Researcher: A loop histidine on the target, 6-carboxy-5,6,7,8-tetrahydropterin synthase from Ignavibacteriota, meets both helices of an 82-residue minibinder.

The target sequence: MKIAKEFRWEMGHRLQCHKGKCYNLHGHSYKLLVEFSGGIEDNGMVLDYFDVKEIVGPIVEELDHAVIIYNKDTALLEAIKNLNSAHVVVNFESTAENLCRYFLKKIKEAKLPSNITDIMVKVYETENTYAEESVCLIDYSNHD

The starting binder: HLSPAERRALLASLREQLRILQQGYRSFQPRFRAALAEEAGAGGPSGEERENFARQRRKHPRFLRRVARAIRKVQRQIAALQ

Computed backbone of the complex, before any changes:
């Protein structure tokens, strides 16, 4: 059984692309779709939507009205230090693909109930463009 | 206290910081203005959506003011070195 919840935030970033527009500091109105897959528990739920908010909400709140900074982009890091504002330093270019990996890592680090088997995320930079990634939490390689 | 080479390097760094911040402001301002206009027209169908719009309405102008203050700070630092 699958359940999902959407989250939204405003974030600034830039990318060190070959050309042009991504190179400038700019903002997006991001959307995250988080999907949990698992068995239905005795209460009739896969995961309570308030528990989803408690797990994912803080991750989104850290990014909201902040600038995400690739740690090798020293010019952006210096400029943002003068903002005295919320920022997050990461070791990757903040593409939608890499943000998917970031969210999956952060959600996996949370203590999920044992009935949850899979997580999927979609990160939208616009209304109609997204990246998607998923992870299976069941590890069948425990025979090592 | 700064050598002429150190002063030139600092000015170049401050001018790059100013360019970055000004480009950011030019991107953020219209997005936030559009988001606030959309919220005012929507009426919000759910309590959670209403609460999100209210939070964004508080956060948008605060973030823009922080960027504007940083721009002015860098501009003053450049002026002091010229």
């Amino acid at each position: 059984m699958k359940i999902a919840k959407e989250f939204r935030w405003e974030m600034g970033h830039r990318l060190q692309c070959h050309k042009g527009k991504c190179y400038n500091l700019h903002g997006h109105s991001y959307k995250l779709l988080v999907e949990f897959s698992g068995g239905i528990e005795d209460n009739g739920m896969v995961l309570d939507y308030f528990d989803v908010k408690e797990i994912v909400g803080p991750i989104v709140e850290e990014l909201d009205h902040a600038v995400i900074i690739y740690n090798k982009d020293t010019a952006l890091l210096e400029a943002i230090k003068n903002l005295n504002s919320a920022h997050v330093v990461v070791n990757f270019e903040s593409t939608a693909e890499n943000l998917c990996r970031y969210f999956l890592k952060k959600i996996k680090e949370a203590k999920l109930p044992s009935n949850i088997t899979d997580i999927m995320v979609k990160v939208y930079e616009t209304e109609n463009t997204y990246a998607e990634e998923s992870v299976c939490l069941i590890d069948y390689s425990n025979h090592d | 206290h700064l050598s002429p080479a150190e002063r030139r390097a600092l000015l170049a760094s401050l001018r790059e910081q100013l360019r970055i911040l000004q480009q950011g402001y030019r991107s953020f301002q219209p997005r936030f203005r559009a988001a606030l206009a959309e919220e005012a027209g929507a009426g919000g169908p759910s309590g959670e959506e209403r609460e999100n719009f209210a939070r964004q309405r508080r956060k948008h102008p605060r973030f823009l003011r922080r960027v504007a203050r940083a721009i002015r700070k860098v501009q003053r630092q450049i002026a002091a070195l010229q």

Modeller: That histidine is H65, near the target's acidic E10, E61 and D64. The binder also covers the target's N24 to S29 stretch and a nonpolar patch around A75, L76, A79 and L83. All structures and binding effects here are computed and would need experiments to confirm them.

Researcher: In the binder's first helix, F32 rests against target E10 and H65. Does the F32R variant lose affinity?

Modeller: Yes, predicted affinity falls sharply. No reliable bound arrangement emerges, so I can only infer that flexible, charged arginine is a poor substitute for the ring, even beside an acid. The start remains the current lead.

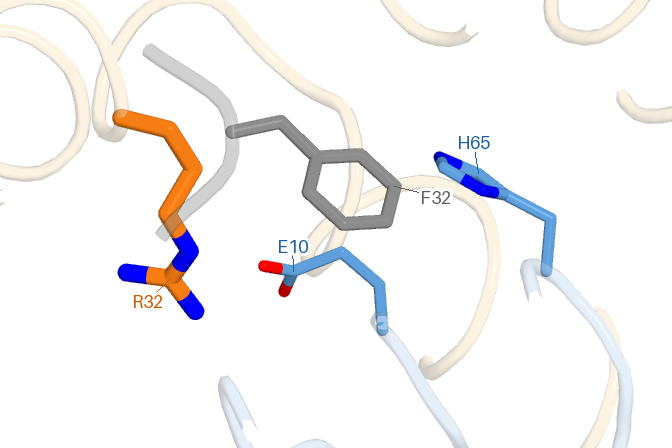
F32R overlaid on the earlier pose, with the old side chain gray, the new one orange, and target E10 and H65 blue. The close-ups each come from a single predicted structure, whose polar contacts are dashed; only those that persist from model to model count as bonds in the text.

Researcher: H60, in the binder's second helix, touches target H65 and hydrogen-bonds to it. Is H60F better, worse or a tie?

Modeller: A predicted tie, so it is not kept. F60 lies against target E10 and H65 without the hydrogen bond. Binder F63 gains target A66 and V67 while binder F32 loses E10, so the changes may cancel.

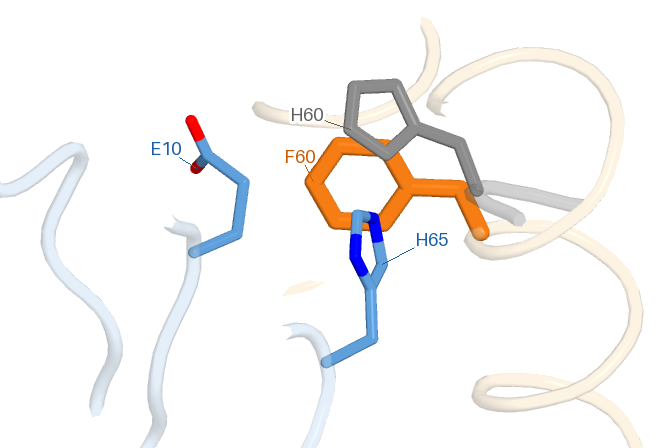
H60F beside target E10 and H65.

Researcher: On the same helix, R55 forms salt bridges with target E61 and D64. How's binding affected by R55E?

Modeller: It isn't, really, in the prediction, and R55 stays. The bridges go and E55 sits near the like-charged E61, but binder F63 picks up target A66 and V67, and binder K73 reaches target N82. Those contacts may compensate, or the bridges may be worth little.

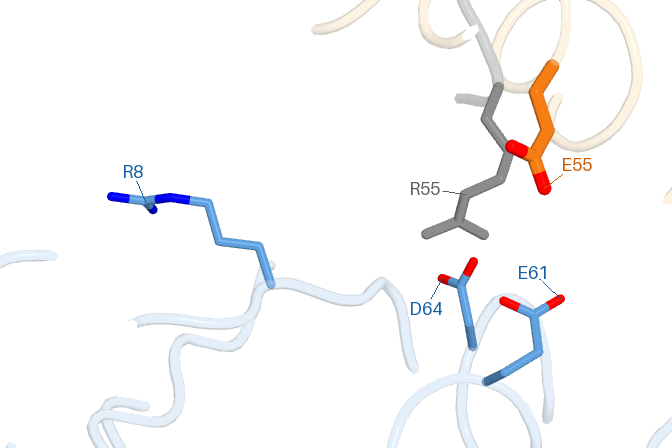
R55E with target R8, E61 and D64.

Researcher: P30, in the binder's first helix, has no lasting contact with the target. Would P30G help or hurt the interaction?

Modeller: Help, according to the prediction, and it joins the current lead. G30 makes no lasting contact either. Binder F63 gains target A66, and binder R31 loses its hydrogen bond to the backbone of target G27. That hardly explains the gain, though removing a proline may ease strain in the helix.

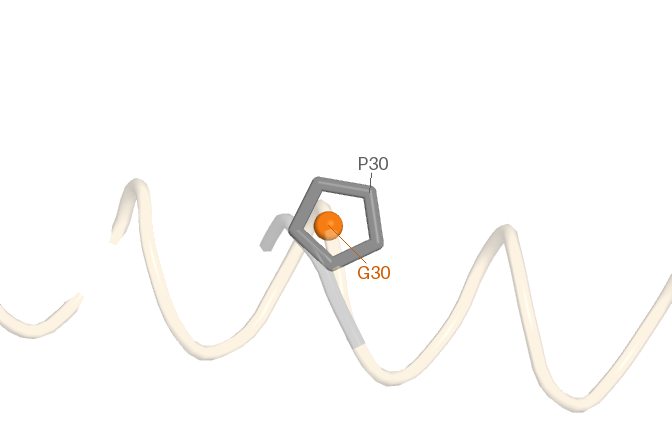
P30G, with no target residue near enough to draw.

Researcher: Binder I20, in the first helix, now nestles against target R14, L25 and A75. Tell me what I20Y does to affinity.

Modeller: It lowers predicted affinity greatly. Tyrosine touches R14, A75 and L76 but loses L25. The large ring with its polar tip probably fits this mostly nonpolar spot poorly.

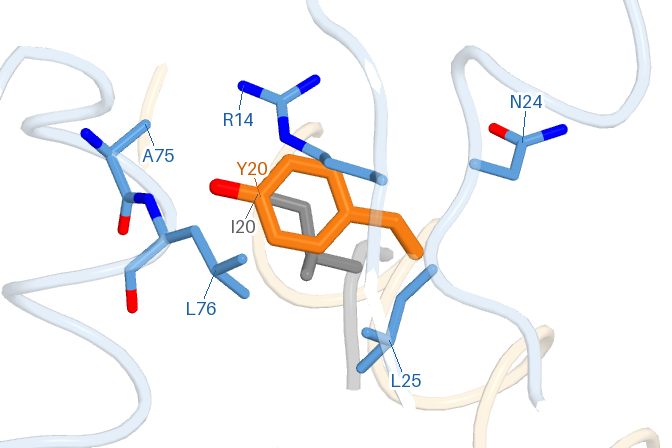
I20Y among target R14, N24, L25, A75 and L76.

Researcher: Binder F32 still touches target E10 and H65, and binder R55 still pairs with E61 and D64. Does F32V/R55L lose affinity?

Modeller: Yes, computed affinity is lost. Neither new side chain holds a contact with the target. Since R55E is tolerated and F32R is not, I suspect the missing ring, but this trial cannot separate the swaps.

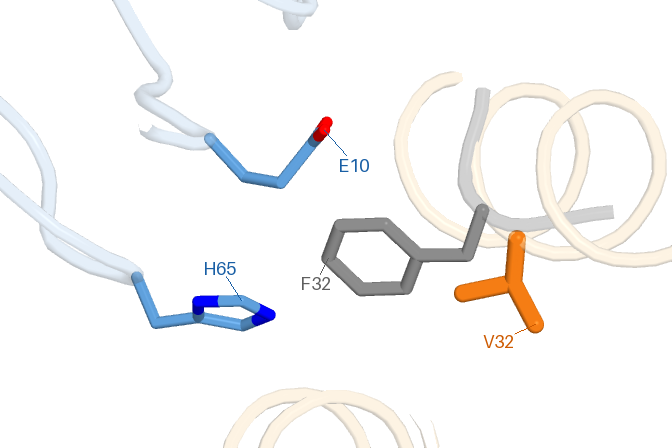
The F32V swap near target E10 and H65.

Researcher: F63, in the binder's second helix, lies across target H65, A66 and V67. Tag F63S as better, worse or a tie.

Modeller: Worse in the prediction, by a wide margin. Serine no longer engages the target, binder F32 loses E10 and H65, and binder R31 loses its hydrogen bond to target S29. The ring may help seat both helices.

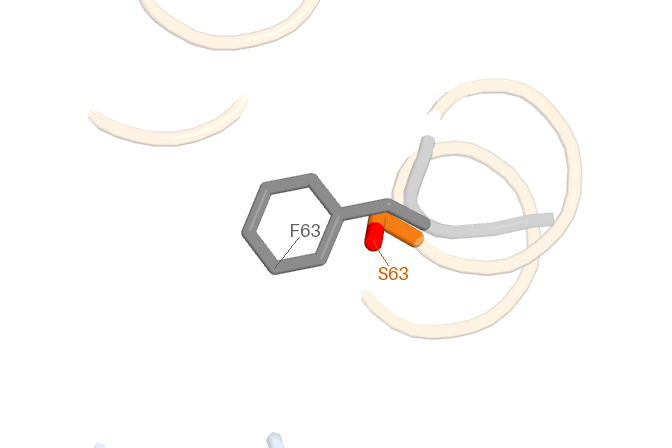
F63S, with the old binder overlaid on the new pose and no target residue near enough to draw.

Researcher: In the binder's first helix, Q17 touches target E78 and A79, while R19 hydrogen-bonds to target N24 and sits near the target's positive R14. How's binding affected by Q17H/R19I?

Modeller: Positively, as modelled, and both swaps join P30G in the current lead. H17 keeps the E78 and A79 contacts, while I19 has no stable partner. Relieving repulsion from R14 may outweigh the lost hydrogen bond, though neither swap can be credited alone.

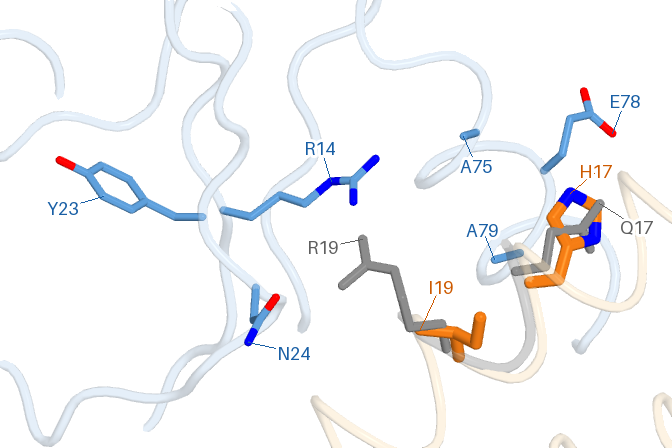
Q17H/R19I with target R14, N24, E78 and A79 among the neighbours.

Researcher: Binder I20 now contacts target R14, L25, A75, L76 and A79. Would I20L help or hurt?

Modeller: It is predicted to hurt badly, and the binder cannot be placed with confidence. Leucine matches isoleucine in size and greasiness but branches farther from the backbone, which suggests that shape matters here.

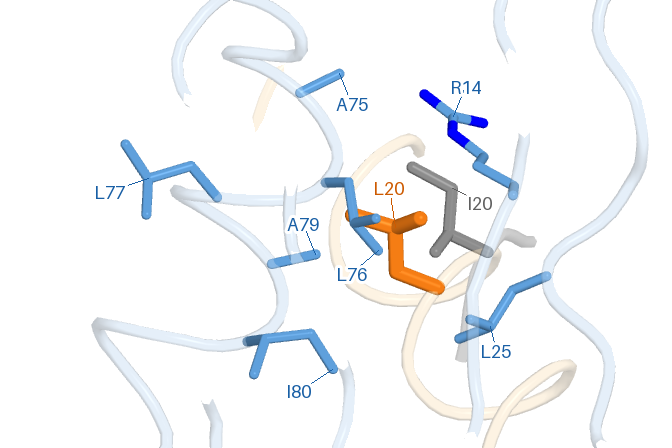
I20L overlaid on the earlier pose, near target R14, L25, A75, L76 and A79.

Researcher: R31, in the binder's first helix, leans on target H28 and S29 and hydrogen-bonds to S29. Tell me what R31K does to affinity.

Modeller: It lowers the expected affinity. Lysine keeps H28 but loses S29, and binder I20 slips off target A79. The charge is unchanged, so arginine's reach and broad hydrogen-bonding tip are probably what count.

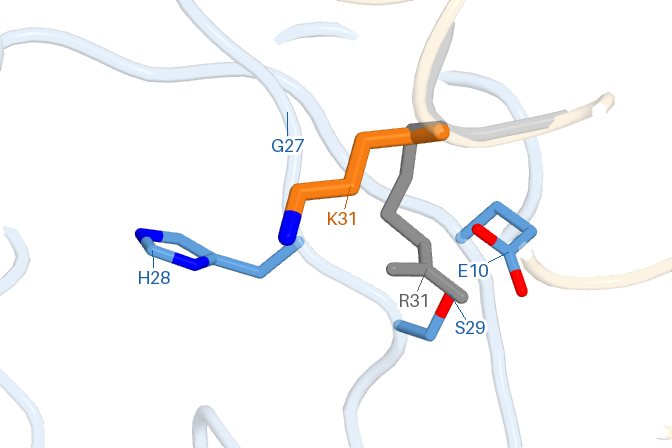
R31K with target E10, G27, H28 and S29.

Researcher: A turn along that helix, A35 only grazes target E10 and S29. Does A35S lose affinity?

Modeller: No, predicted affinity is about the same. Serine finds no regular partner, though binder K73 gains target N82. The added hydroxyl seems to offer little, so the current lead keeps alanine.

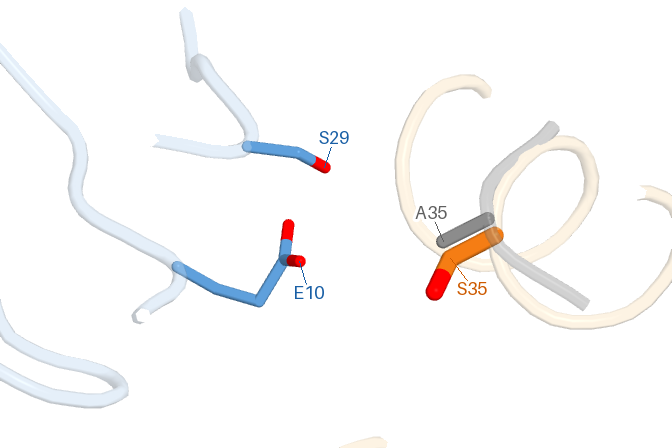
A35S near target E10 and S29.

Researcher: Binder F63 sits against target H65 and A66 in the current lead. Is F63L better, worse or a tie?

Modeller: Far worse, as computed, with no trustworthy bound structure. Taken with F63S, this suggests that the target loop needs a broad, flat ring and that nonpolar character alone is not enough.

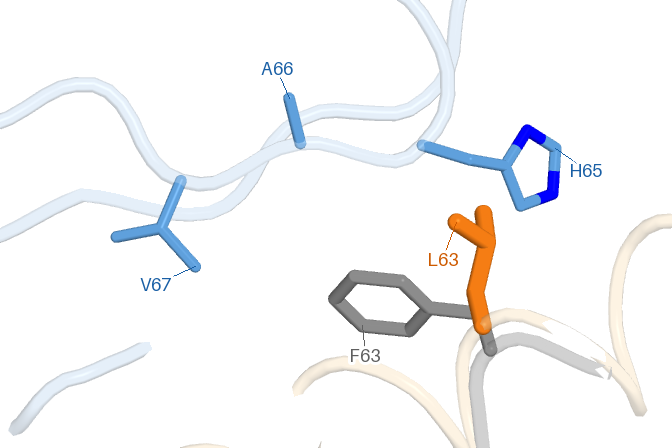
F63L overlaid on the earlier pose, beside target H65, A66 and V67.

Researcher: Binder R31 touches target H28 and bonds to S29, and binder A35 brushes E10 and S29. How's binding affected by R31Y/A35L?

Modeller: Very negatively, in the prediction. Yet Y31 touches target E10, H28 and S29, with hydrogen bonds to S29 and to the backbone of H28 and S29, and L35 meets E10. Elsewhere, binder E48 loses a salt bridge to target K5. The contacts do not readily explain so large a drop. Crowding acidic E10 while removing a nearby positive charge might be costly, but I cannot assign that to either swap.

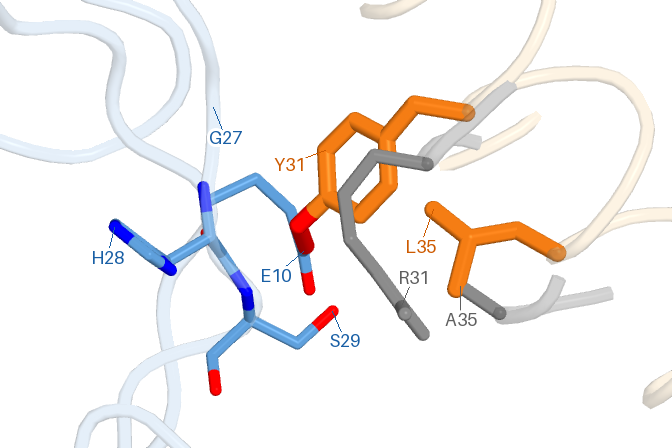
R31Y/A35L with target E10, G27, H28 and S29.

Researcher: F28, in the binder's first helix, covers target G12, L25, H26 and G27. Would F28Q help or hurt?

Modeller: Hurt, and severely, by the prediction. There is no dependable complex to inspect. The target's glycines leave backbone open for a flat ring to lie on, and polar, flexible glutamine probably cannot cover it the same way.

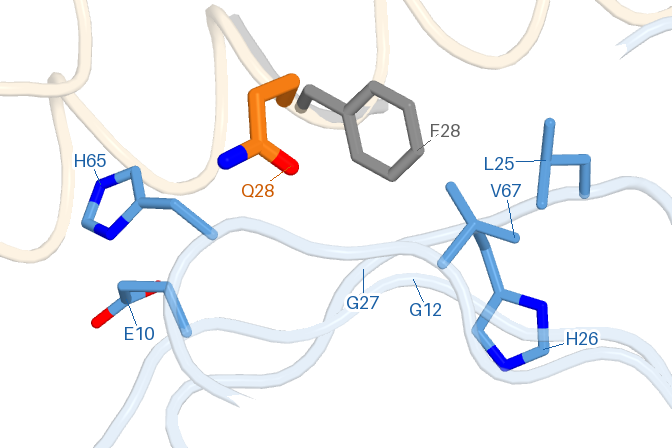
F28Q overlaid on the earlier pose, near target G12, L25, H26 and G27.

Researcher: A turn earlier, binder G24 makes only faint contact with target L25. Tell me what G24Y does to affinity.

Modeller: It lowers modelled affinity steeply and leaves the binder's placement uncertain. Glycine probably lets the helix approach the target closely, with no room for tyrosine.

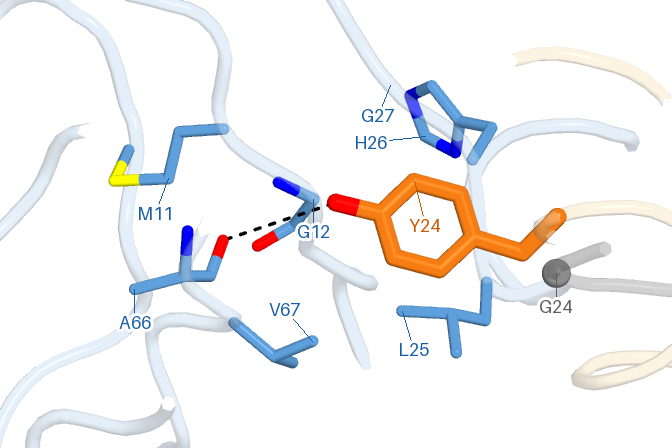
G24Y with target G12, L25, H26, G27 and V67 among the neighbours.

Researcher: Binder I20 sits among target R14, L25, A75, L76 and A79, and V74, in the binder's second helix, touches target L83. Does I20M/V74E lose affinity?

Modeller: Yes, a large loss is predicted, and no convincing complex forms. Methionine lacks isoleucine's branch, and glutamate would put a charge beside nonpolar L83. Either or both could be responsible.

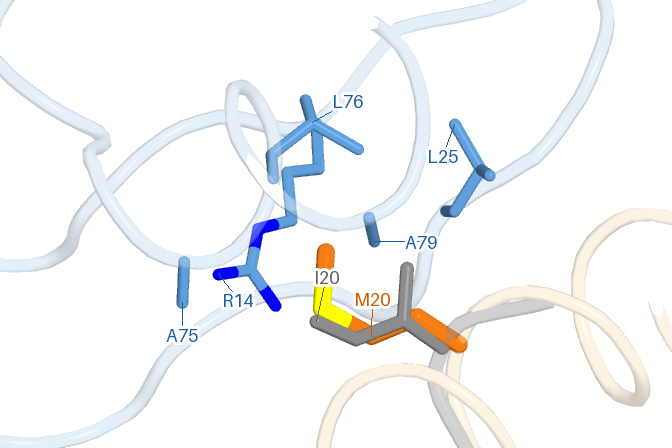
The I20M swap overlaid on the earlier pose, with target R14, L25, A75, L76 and A79.

Researcher: In the current lead, binder H60 touches target E10 and H65 and hydrogen-bonds to H65. Tag H60F on this background as better, worse or a tie.

Modeller: Better, as predicted, so it is carried forward. F60 keeps both neighbours without the hydrogen bond. Binder Q56 now touches and hydrogen-bonds to E10, binder F28 trades target H26 for V67, and binder F32 loses E10 and H65. The same swap ties on the starting design, so its benefit seems to depend on the intervening swaps, perhaps through how the helices settle.

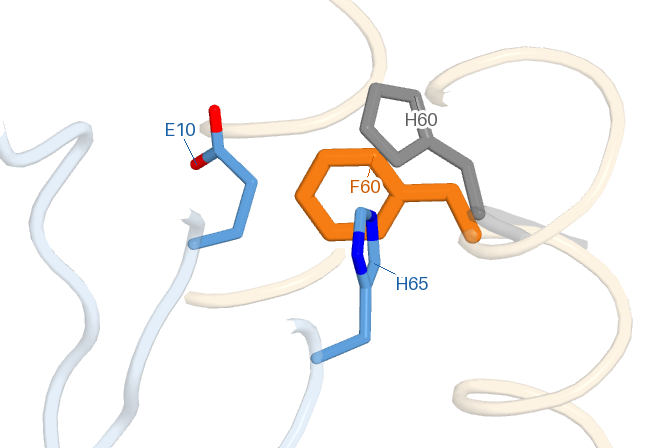
H60F next to target E10 and H65.

Researcher: Which design ranks best overall?

Modeller: The one carrying Q17H/R19I/P30G/H60F. It ranks far above the start, and its interface is predicted with confidence.

Its sequence: HLSPAERRALLASLREHLIILQQGYRSFQGRFRAALAEEAGAGGPSGEERENFARQRRKFPRFLRRVARAIRKVQRQIAALQ

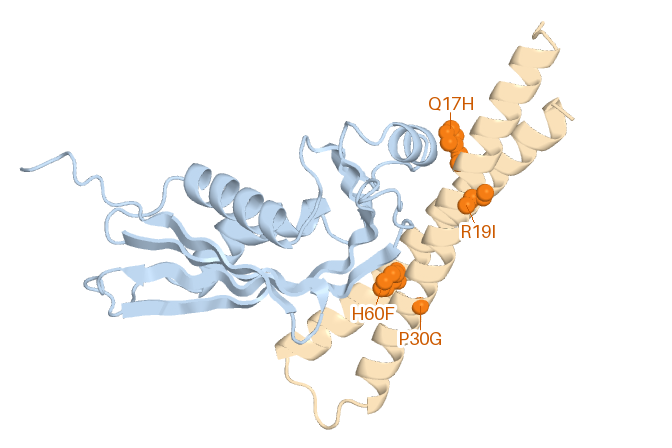
The whole final complex, with the target pale blue, the binder pale orange and side chains that differ from the start as orange spheres.

Researcher: What does this target want from a binder?

Modeller: On the binder's first helix, the predictions favor isoleucine at 20 against target L25 and the A75 to A79 patch, glycine at 24, phenylalanine at 28 over target G12 and G27, and arginine at 31 bonding to target S29. They also favor glycine over proline at 30, and H17 with I19 as a pair.

On the second helix, they favor phenylalanines at 60 and 63 around target H65. Binder Q56 and K59 add polar contacts with the nearby acids, though no trial tests them, while binder position 55 tolerates a charge reversal.

They argue against reshaping binder I20, putting a bulky ring at 24, shortening R31, or giving up the rings at 28 and 63. Replacing binder F32 also fares poorly on the earlier designs, although it has no steady target contact in the best one. Even conservative swaps can cost predicted affinity at this site, and extra contacts do not guarantee a gain.